# Designing a minibinder against a bacterial HIT domain-containing protein

A tyrosine near the N terminus stands out on this target, a bacterial HIT domain-containing protein, offering an aromatic ring among charged side chains in a site made mostly of loops.

Target sequence: MFERYTPDIDAYVKRVRSGPCFVCGIVSRDSAFPDHHIVYEDEGAIAFLAMNPTQHGYTLVAPKEHREQVADDFTVEEYLGLQRVVHRVAEAVRAEAQAERVYILSLGSNQGNAHVHWHVVPLPPDTPYEEQQFAAVMLETAGALKIPDEEKAALAARIGQRIERS

Starting minibinder, 83 residues: MKEVKVDLLFKIDYSEPALLYLKINAISDEGVKKATKTAITVEKAEIVEAEIEYLGDGSAVIDVNGKKLKVRIEDDQLYWKDV

A model of the two together, with the target as the first chain:
Amino acid sequence: MFERYTPDIDAYVKRVRSGPCFVCGIVSRDSAFPDHHIVYEDEGAIAFLAMNPTQHGYTLVAPKEHREQVADDFTVEEYLGLQRVVHRVAEAVRAEAQAERVYILSLGSNQGNAHVHWHVVPLPPDTPYEEQQFAAVMLETAGALKIPDEEKAALAARIGQRIERS
Amino acid sequence: MKEVKVDLLFKIDYSEPALLYLKINAISDEGVKKATKTAITVEKAEIVEAEIEYLGDGSAVIDVNGKKLKVRIEDDQLYWKDV
């Protein structure tokens, strides 16, 4: 089991509110975002492991184009196309993280993290009920996992390979 | 970093079972370095009691109503895990 820590929330908020969009940075391979693990990418969507994961295998799925409203900025067909990607990623994450359940949610804020993305959060088996749901998702309740880079890379590779076979 | 010392124990007792948010502070010669929160589920949590076992290597085990966390500090960052 990996150790947990509390990220520097003040530094994170400052970076998010005043810095470039993290999804656009990852899509463009901006050197300011060097430690990302992509598990899926096509012409319209990208998926990668979260940088501050509360669960091992915590994955983000986003459109490559910068859109800020999860429904209003998409046609139904665009939205459903992204949901096909979310579904493929979620199946692979559940299997490769050996999760009991996967939570899927879209959050973000107009004060930062505005680029639409879906969180795909694998819940470990035998998690106590009171530690499930938002308690398992949020940094404030679960903390971030300290995961060696080789473990992140290995899981990302397994997820990506499973997506390719799907 | 020198040693982890648990200086404060804070609980939020909204329901049964309750979520407990612990403030775990690393204390050095320079004073308090970090504050960390973690959620620990406690059953029948009208009163939460904790015991602290300091392990001679600068880490500690905190036992909160039978739930154990091992805590340590590295590079002014607190780390914890269930044990």

Structures and outcomes alike are computed, not measured, with binding judged by how a model rates each predicted interface. Each variant is made from the template, the best design so far. Residues belong to the binder unless marked as the target's.

1. If Leu19→Ile + Lys67→Ser + Lys81→Glu were built, would it beat the template? Prediction: probably not; they would be about even. Position 19 still grazes target Glu130, and Ser67 gives up a faint contact with target Glu131. Glu81 lies against target Glu3 as lysine does, despite the like charge, suggesting that a positive charge is dispensable here. The template stays.

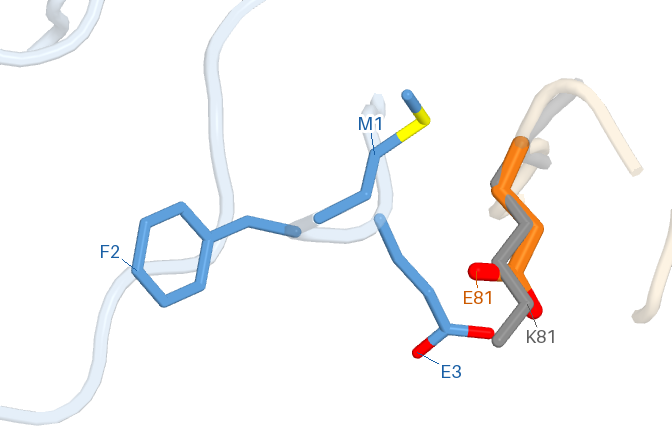
Lys81→Glu beside target Met1, Phe2 and Glu3, with the old side chain gray, the new one orange and target residues blue. Each close-up shows one of several predicted models, with close polar atoms joined by dashes; the text goes by what most predictions agree on, which may be fewer bonds.

2. What does Tyr21→Arg + Asp82→Gly do to affinity? Prediction: reduces it sharply. In the template, Tyr21 rests on target Thr141, while Asp82 only brushes target Met1. The variant cannot be placed reliably on the target. Losing the ring is a plausible cause, though glycine could also loosen its strand.

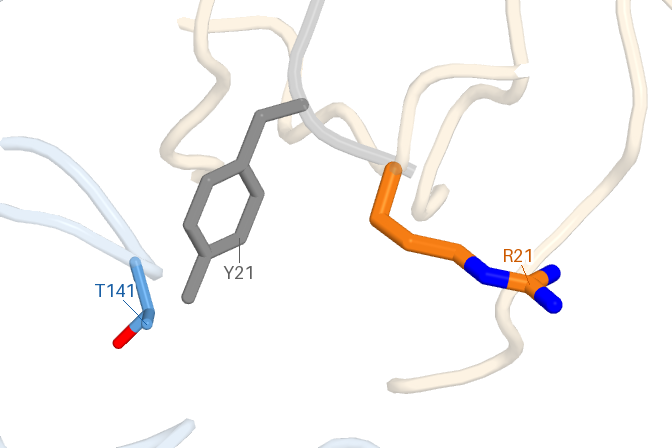
Tyr21→Arg near target Thr141, with the variant laid onto the earlier pose.

3. Is Pro17→Ile + Arg72→Lys tighter, looser or the same? Prediction: looser. The template sets Pro17 against target Glu130 and forms a salt bridge from Arg72 to target Glu3. Lysine keeps the charge but lacks arginine's reach and broad hydrogen-bonding group. That may matter, although the new contacts are uncertain.

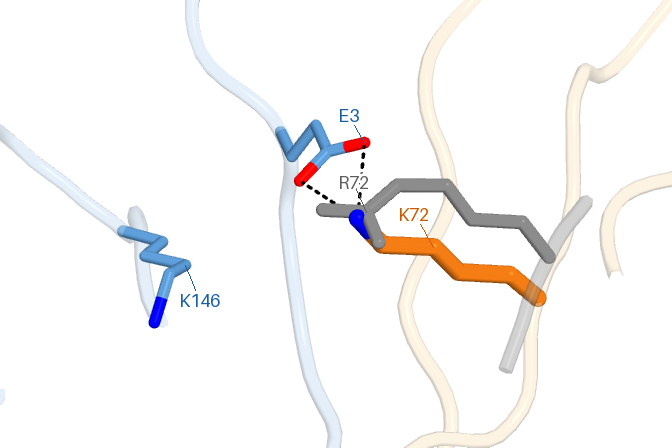
Arg72→Lys with target Glu3 and Lys146.

4. Would Lys37→Val + Arg72→Tyr + Asp82→Thr outdo the template? Prediction: probably not; it would fall short. Lys37 and Asp82 merely skim target Thr6 and Met1, respectively. No dependable pose emerges, but neutral tyrosine cannot replace the salt bridge to target Glu3, making position 72 the likeliest cause.

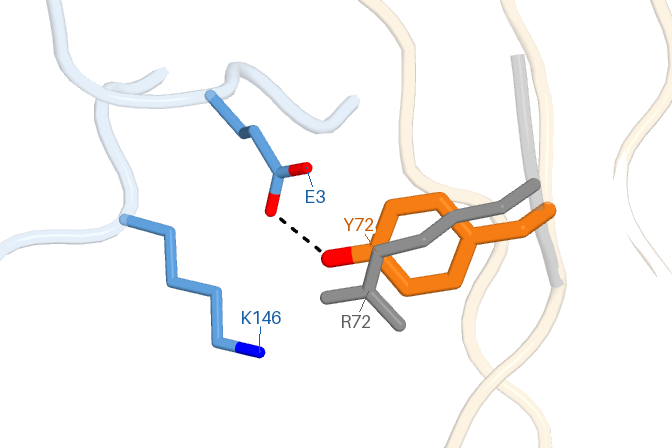
Arg72→Tyr with target Glu3 and Lys146.

5. How does Ala39→Val + Asp63→Asn affect affinity? Prediction: raises it. Ala39 makes a backbone hydrogen bond with target Thr141; Val39 instead leans on target Glu130. Branched valine suits a strand and offers more packing surface. Position 63 has no lasting target contact either way, so valine is the more likely contributor, though it is not tested alone. Both changes enter the template.

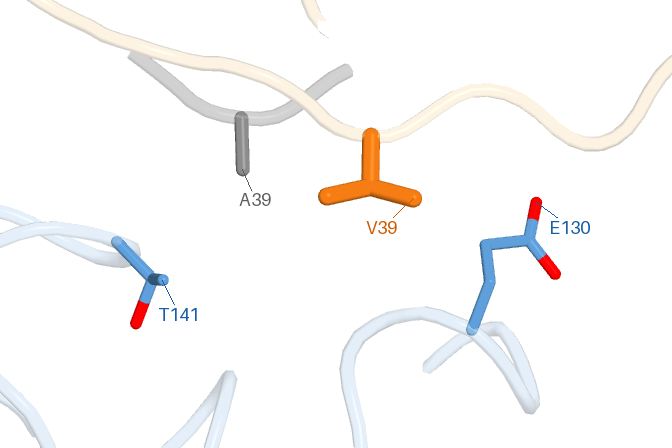
Ala39→Val with target Glu130 and Thr141.

6. What is the verdict on Val39→Ala + Trp80→Phe: tighter, looser or the same? Prediction: much looser. Trp80, on strand 7, shares a backbone hydrogen bond with target Arg4 and covers target Arg4, Tyr5 and Gly143. The variant has no convincing placement. Since the starting design docks with Ala39, the smaller ring at 80 probably adds to any cost of losing valine.

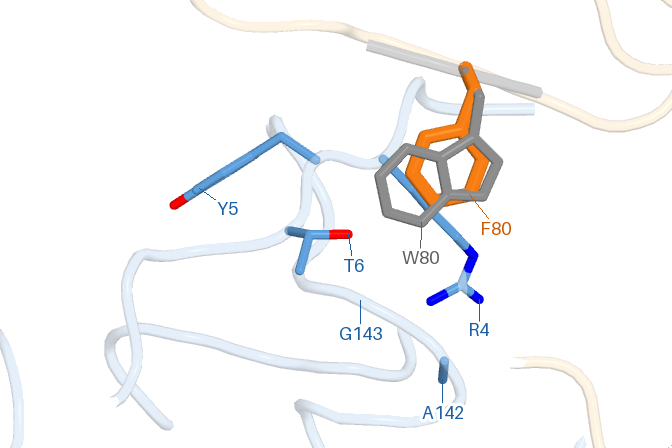
Trp80→Phe among target Arg4, Tyr5, Thr6, Ala142 and Gly143.

7. Would Lys34→His + Ala35→Leu + Arg72→Tyr bind better than the template? Prediction: probably not; it would fall far short. In the template, Lys34 grazes target Thr6, and the Ala35 backbone hydrogen-bonds to it. The new arrangement is unresolved, but leucine might crowd that spot, while tyrosine again removes the charge facing target Glu3.

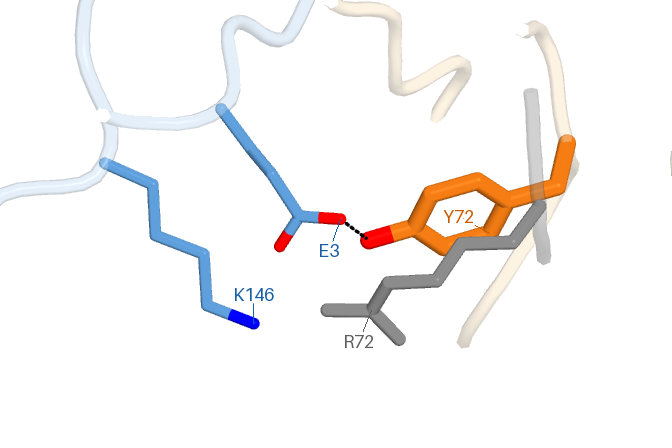
Arg72→Tyr beside target Glu3 and Lys146.

8. What does Pro17→Lys alone do to affinity? Prediction: reduces it greatly. Pro17 has no persistent target contact in this template, and the variant yields no trustworthy pose, so contacts do not explain the loss. Proline's rigidity may help shape strand 2 in this setting.

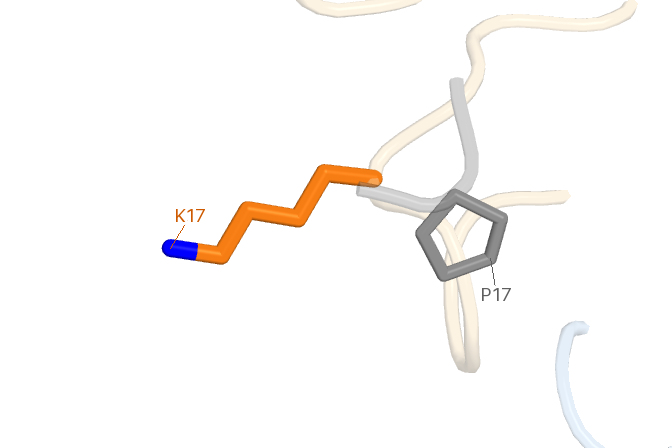
Pro17→Lys laid onto the earlier pose, with no target residue close enough to draw.

9. Does Val39→Thr + Gln77→Lys + Tyr79→Ile make binding tighter, looser or the same? Prediction: looser. Thr39 hardly reaches target Glu130. Gln77 lies against target Tyr5 and hydrogen-bonds to the target's Thr6 backbone, whereas Lys77 only brushes that tyrosine. Tyr79 spans target Glu3, Tyr5 and Lys146; Ile79 keeps just the glutamate. A new salt bridge from Glu74 to target Lys146 apparently cannot offset the thinner packing.

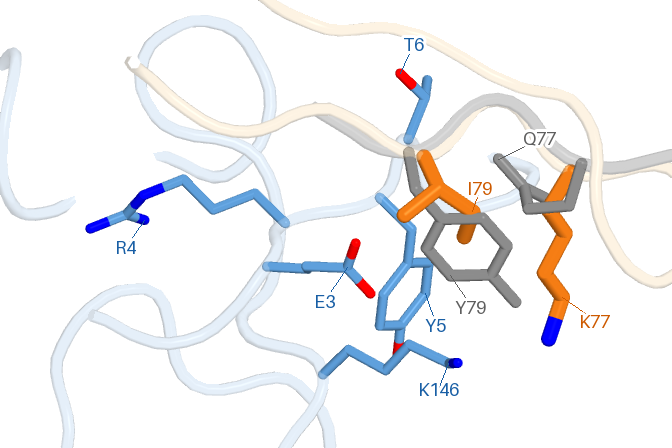
Tyr79→Ile + Gln77→Lys with target Glu3, Arg4, Tyr5, Thr6 and Lys146.

10. If built, would Ile40→Met + Lys81→Ala + Asp82→Trp surpass the template? Prediction: probably not; it would bind less well. Position 40 still skims target Glu130, and Ala81 still meets target Glu3. Trp82 removes a like charge near target Glu131 but scarcely touches it. Elsewhere, Thr36 gains a hydrogen bond to target Thr6 while Gln77 loses its packing against target Tyr5, possibly a poor trade.

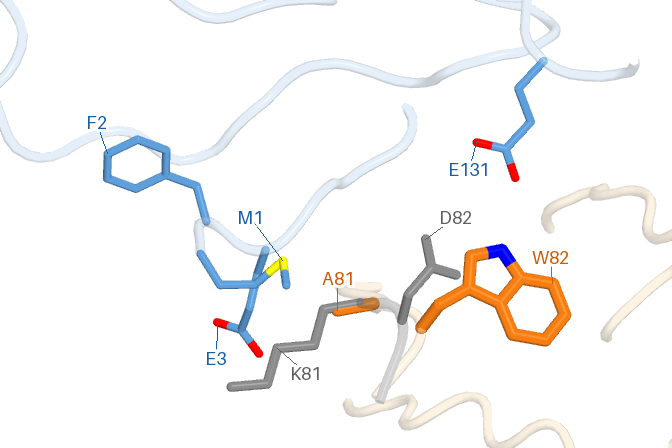
Lys81→Ala + Asp82→Trp with target Met1, Phe2, Glu3 and Glu131.

11. What happens to affinity with Lys34→Gln + Leu78→Ala? Prediction: it stays about the same. Gln34 drops a marginal contact with target Thr6, and Ala78, like leucine, only grazes target Arg4, Tyr5 and Thr6. Neither original side chain seems to contribute much, and the template is kept.

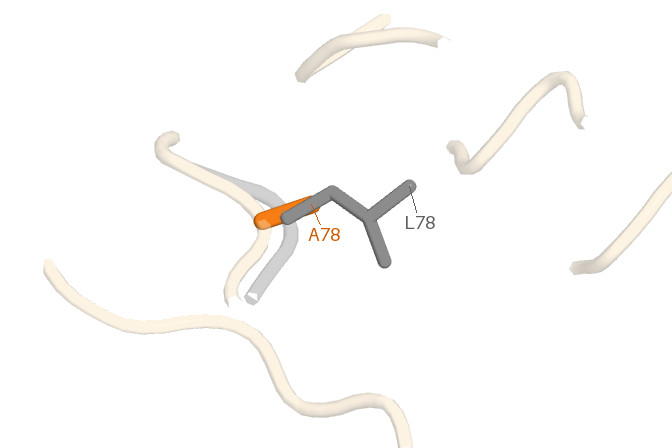
Leu78→Ala, with no target residue near enough to show.

12. Tighter, looser or the same for Lys37→Thr + Arg72→Lys? Prediction: much looser. Lys37 makes only glancing contact with target Glu140 and Thr141, whereas Arg72 pairs with target Glu3. The variant's placement is uncertain, but another loss involving Lys72 suggests that charge alone cannot stand in for arginine's geometry.

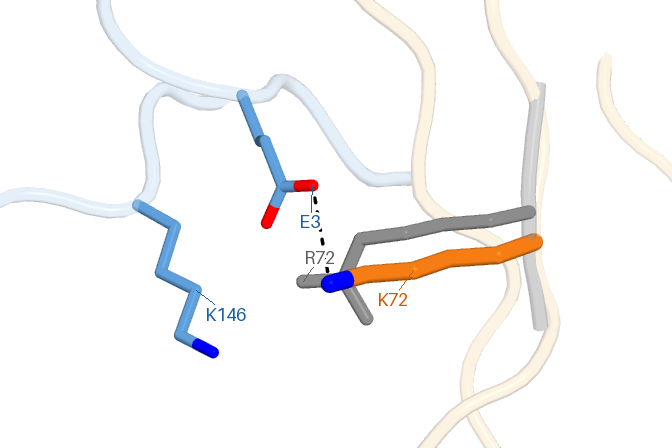
Arg72→Lys beside target Glu3 and Lys146.

13. Would Lys5→Leu + Phe10→Leu beat the template at binding? Prediction: probably not; it would trail. Neither strand 1 position engages the target consistently, before or after, so contacts offer no explanation. An effect on the binder's own fold is possible.

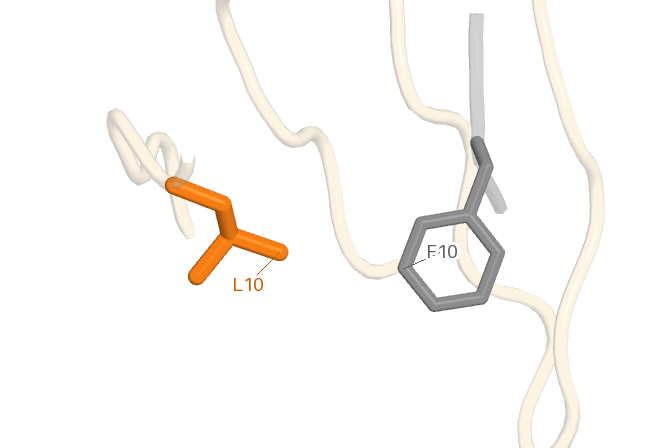
Phe10→Leu, with the old binder laid onto the new pose and no target residue within drawing range.

14. What does Leu19→Glu + Ala35→Pro do to affinity? Prediction: lowers it. Leu19 now sits against target Glu130, a contact Glu19 loses, perhaps through charge repulsion. Pro35 gives up the backbone hydrogen bond to target Thr6, plausibly because proline restricts the backbone and has no amide hydrogen.

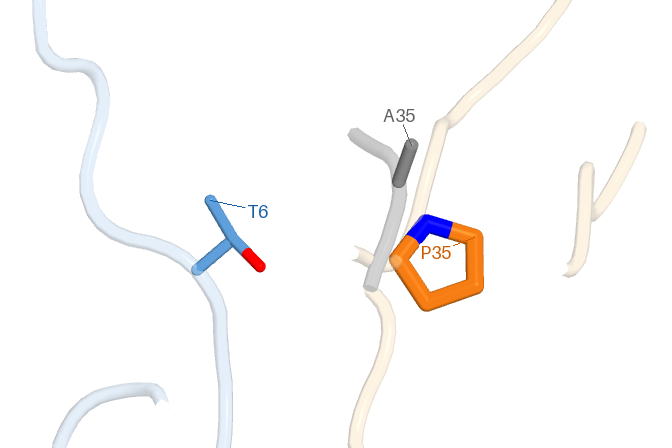
Ala35→Pro with target Thr6.

15. Is Ala35→Ser + Tyr79→Phe + Trp80→Val tighter, looser or the same? Prediction: far looser. No reliable complex emerges. Serine could in principle keep the backbone bond to target Thr6, and phenylalanine retains a ring for target Tyr5, though without the hydroxyl. Valine cannot match tryptophan's spread over target Arg4, Tyr5 and Gly143, making it the leading suspect.

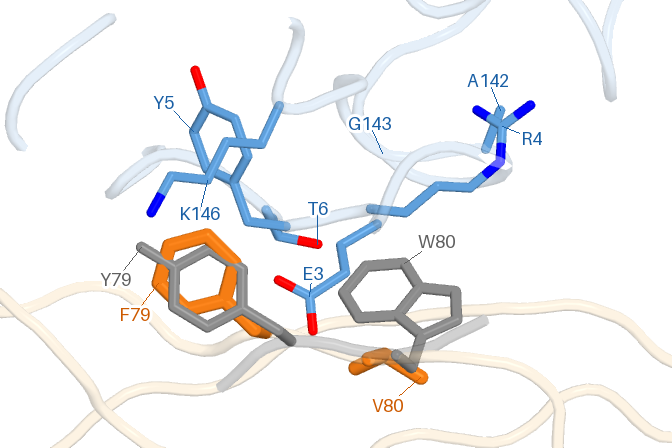
Tyr79→Phe + Trp80→Val with target Glu3, Arg4, Tyr5, Thr6, Ala142, Gly143 and Lys146.

16. Assuming Ser15→Asp + Pro17→Lys + Glu43→Pro were built, would it beat the template? Prediction: most likely, yes. Positions 15 and 43 remain without steady contacts, but the binder shifts and Lys17 settles against target Glu130, whose charge it complements. Tyr14 also meets that glutamate, Tyr21 hydrogen-bonds to the target's Glu140 backbone, and Thr36 bonds to target Thr6. Because Lys17 alone fares badly in variant 8, its companions presumably enable this arrangement. All three changes join the template.

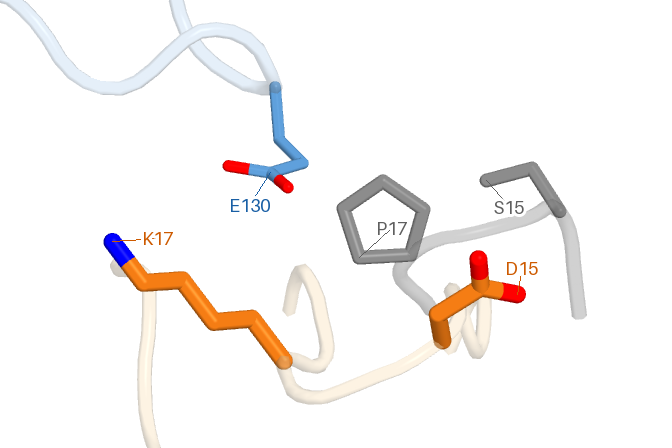
Pro17→Lys + Ser15→Asp with target Glu130, the old binder laid onto the new pose.

17. How does Ile12→Lys affect affinity? Prediction: raises it. Neither side chain holds a contact with the target, so the interface does not explain the gain. Added positive charge might suit the target's glutamates from a distance, or lysine might favor the binder's fold. The change is kept.

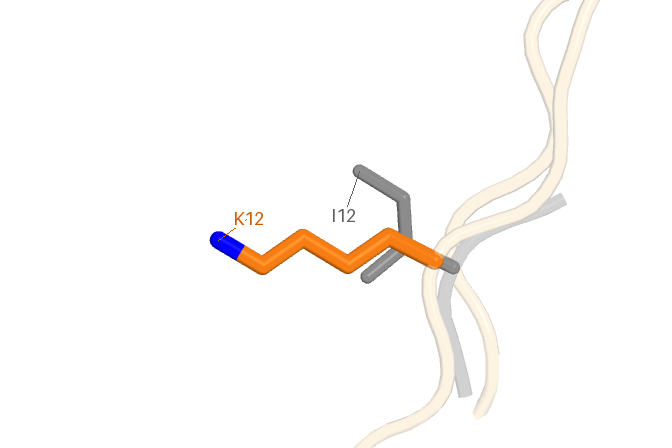
Ile12→Lys, with no target residue close enough to draw.

The best design is variant 17, predicted to bind far better than the start. It carries Ile12→Lys + Ser15→Asp + Pro17→Lys + Ala39→Val + Glu43→Pro + Asp63→Asn, and its interface is modelled with confidence.

Final sequence: MKEVKVDLLFKKDYDEKALLYLKINAISDEGVKKATKTVITVPKAEIVEAEIEYLGDGSAVINVNGKKLKVRIEDDQLYWKDV

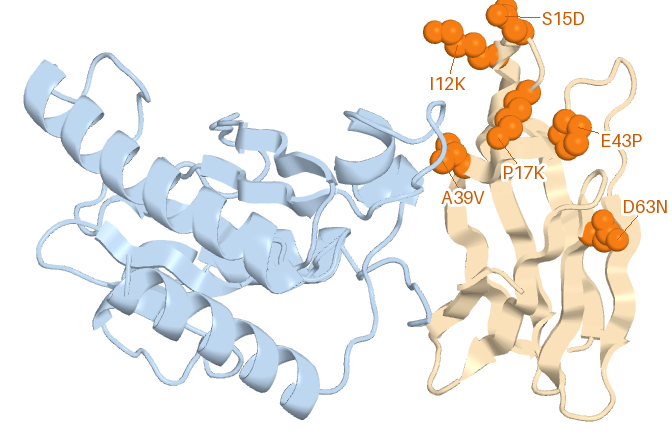
The final complex, with the target pale blue, the binder pale orange and side chains that differ from the start as orange spheres.

Along the target's N-terminal loop, the predictions favor large aromatics with polar support: Trp80 over target Arg4, Tyr5 and Gly143, Tyr79 across target Glu3, Tyr5 and Lys146, Gln77 at target Tyr5 and Thr6, and Arg72 paired with target Glu3.

On strand 3, they favor compact, branched side chains. Thr36, Thr38 and Thr41 hydrogen-bond to target Thr6, Thr141 and Glu131, respectively, while Val39 ends up against target Glu131 and Thr141, with a backbone bond to the latter. Tyr21 supplies a ring for target Thr141 and a hydrogen bond to target Glu140. Tyr14, Leu19 and Lys17 surround target Glu130, although that lysine is favored only in the variants that also carry Asp15 and Pro43.

Combined changes leave individual causes uncertain, but the predictions argue against shrinking the aromatics at 79 and 80, replacing Arg72 or Tyr21, or introducing an acid at 19 or proline at 35. Positions 34, 67, 78 and 81 appear more forgiving.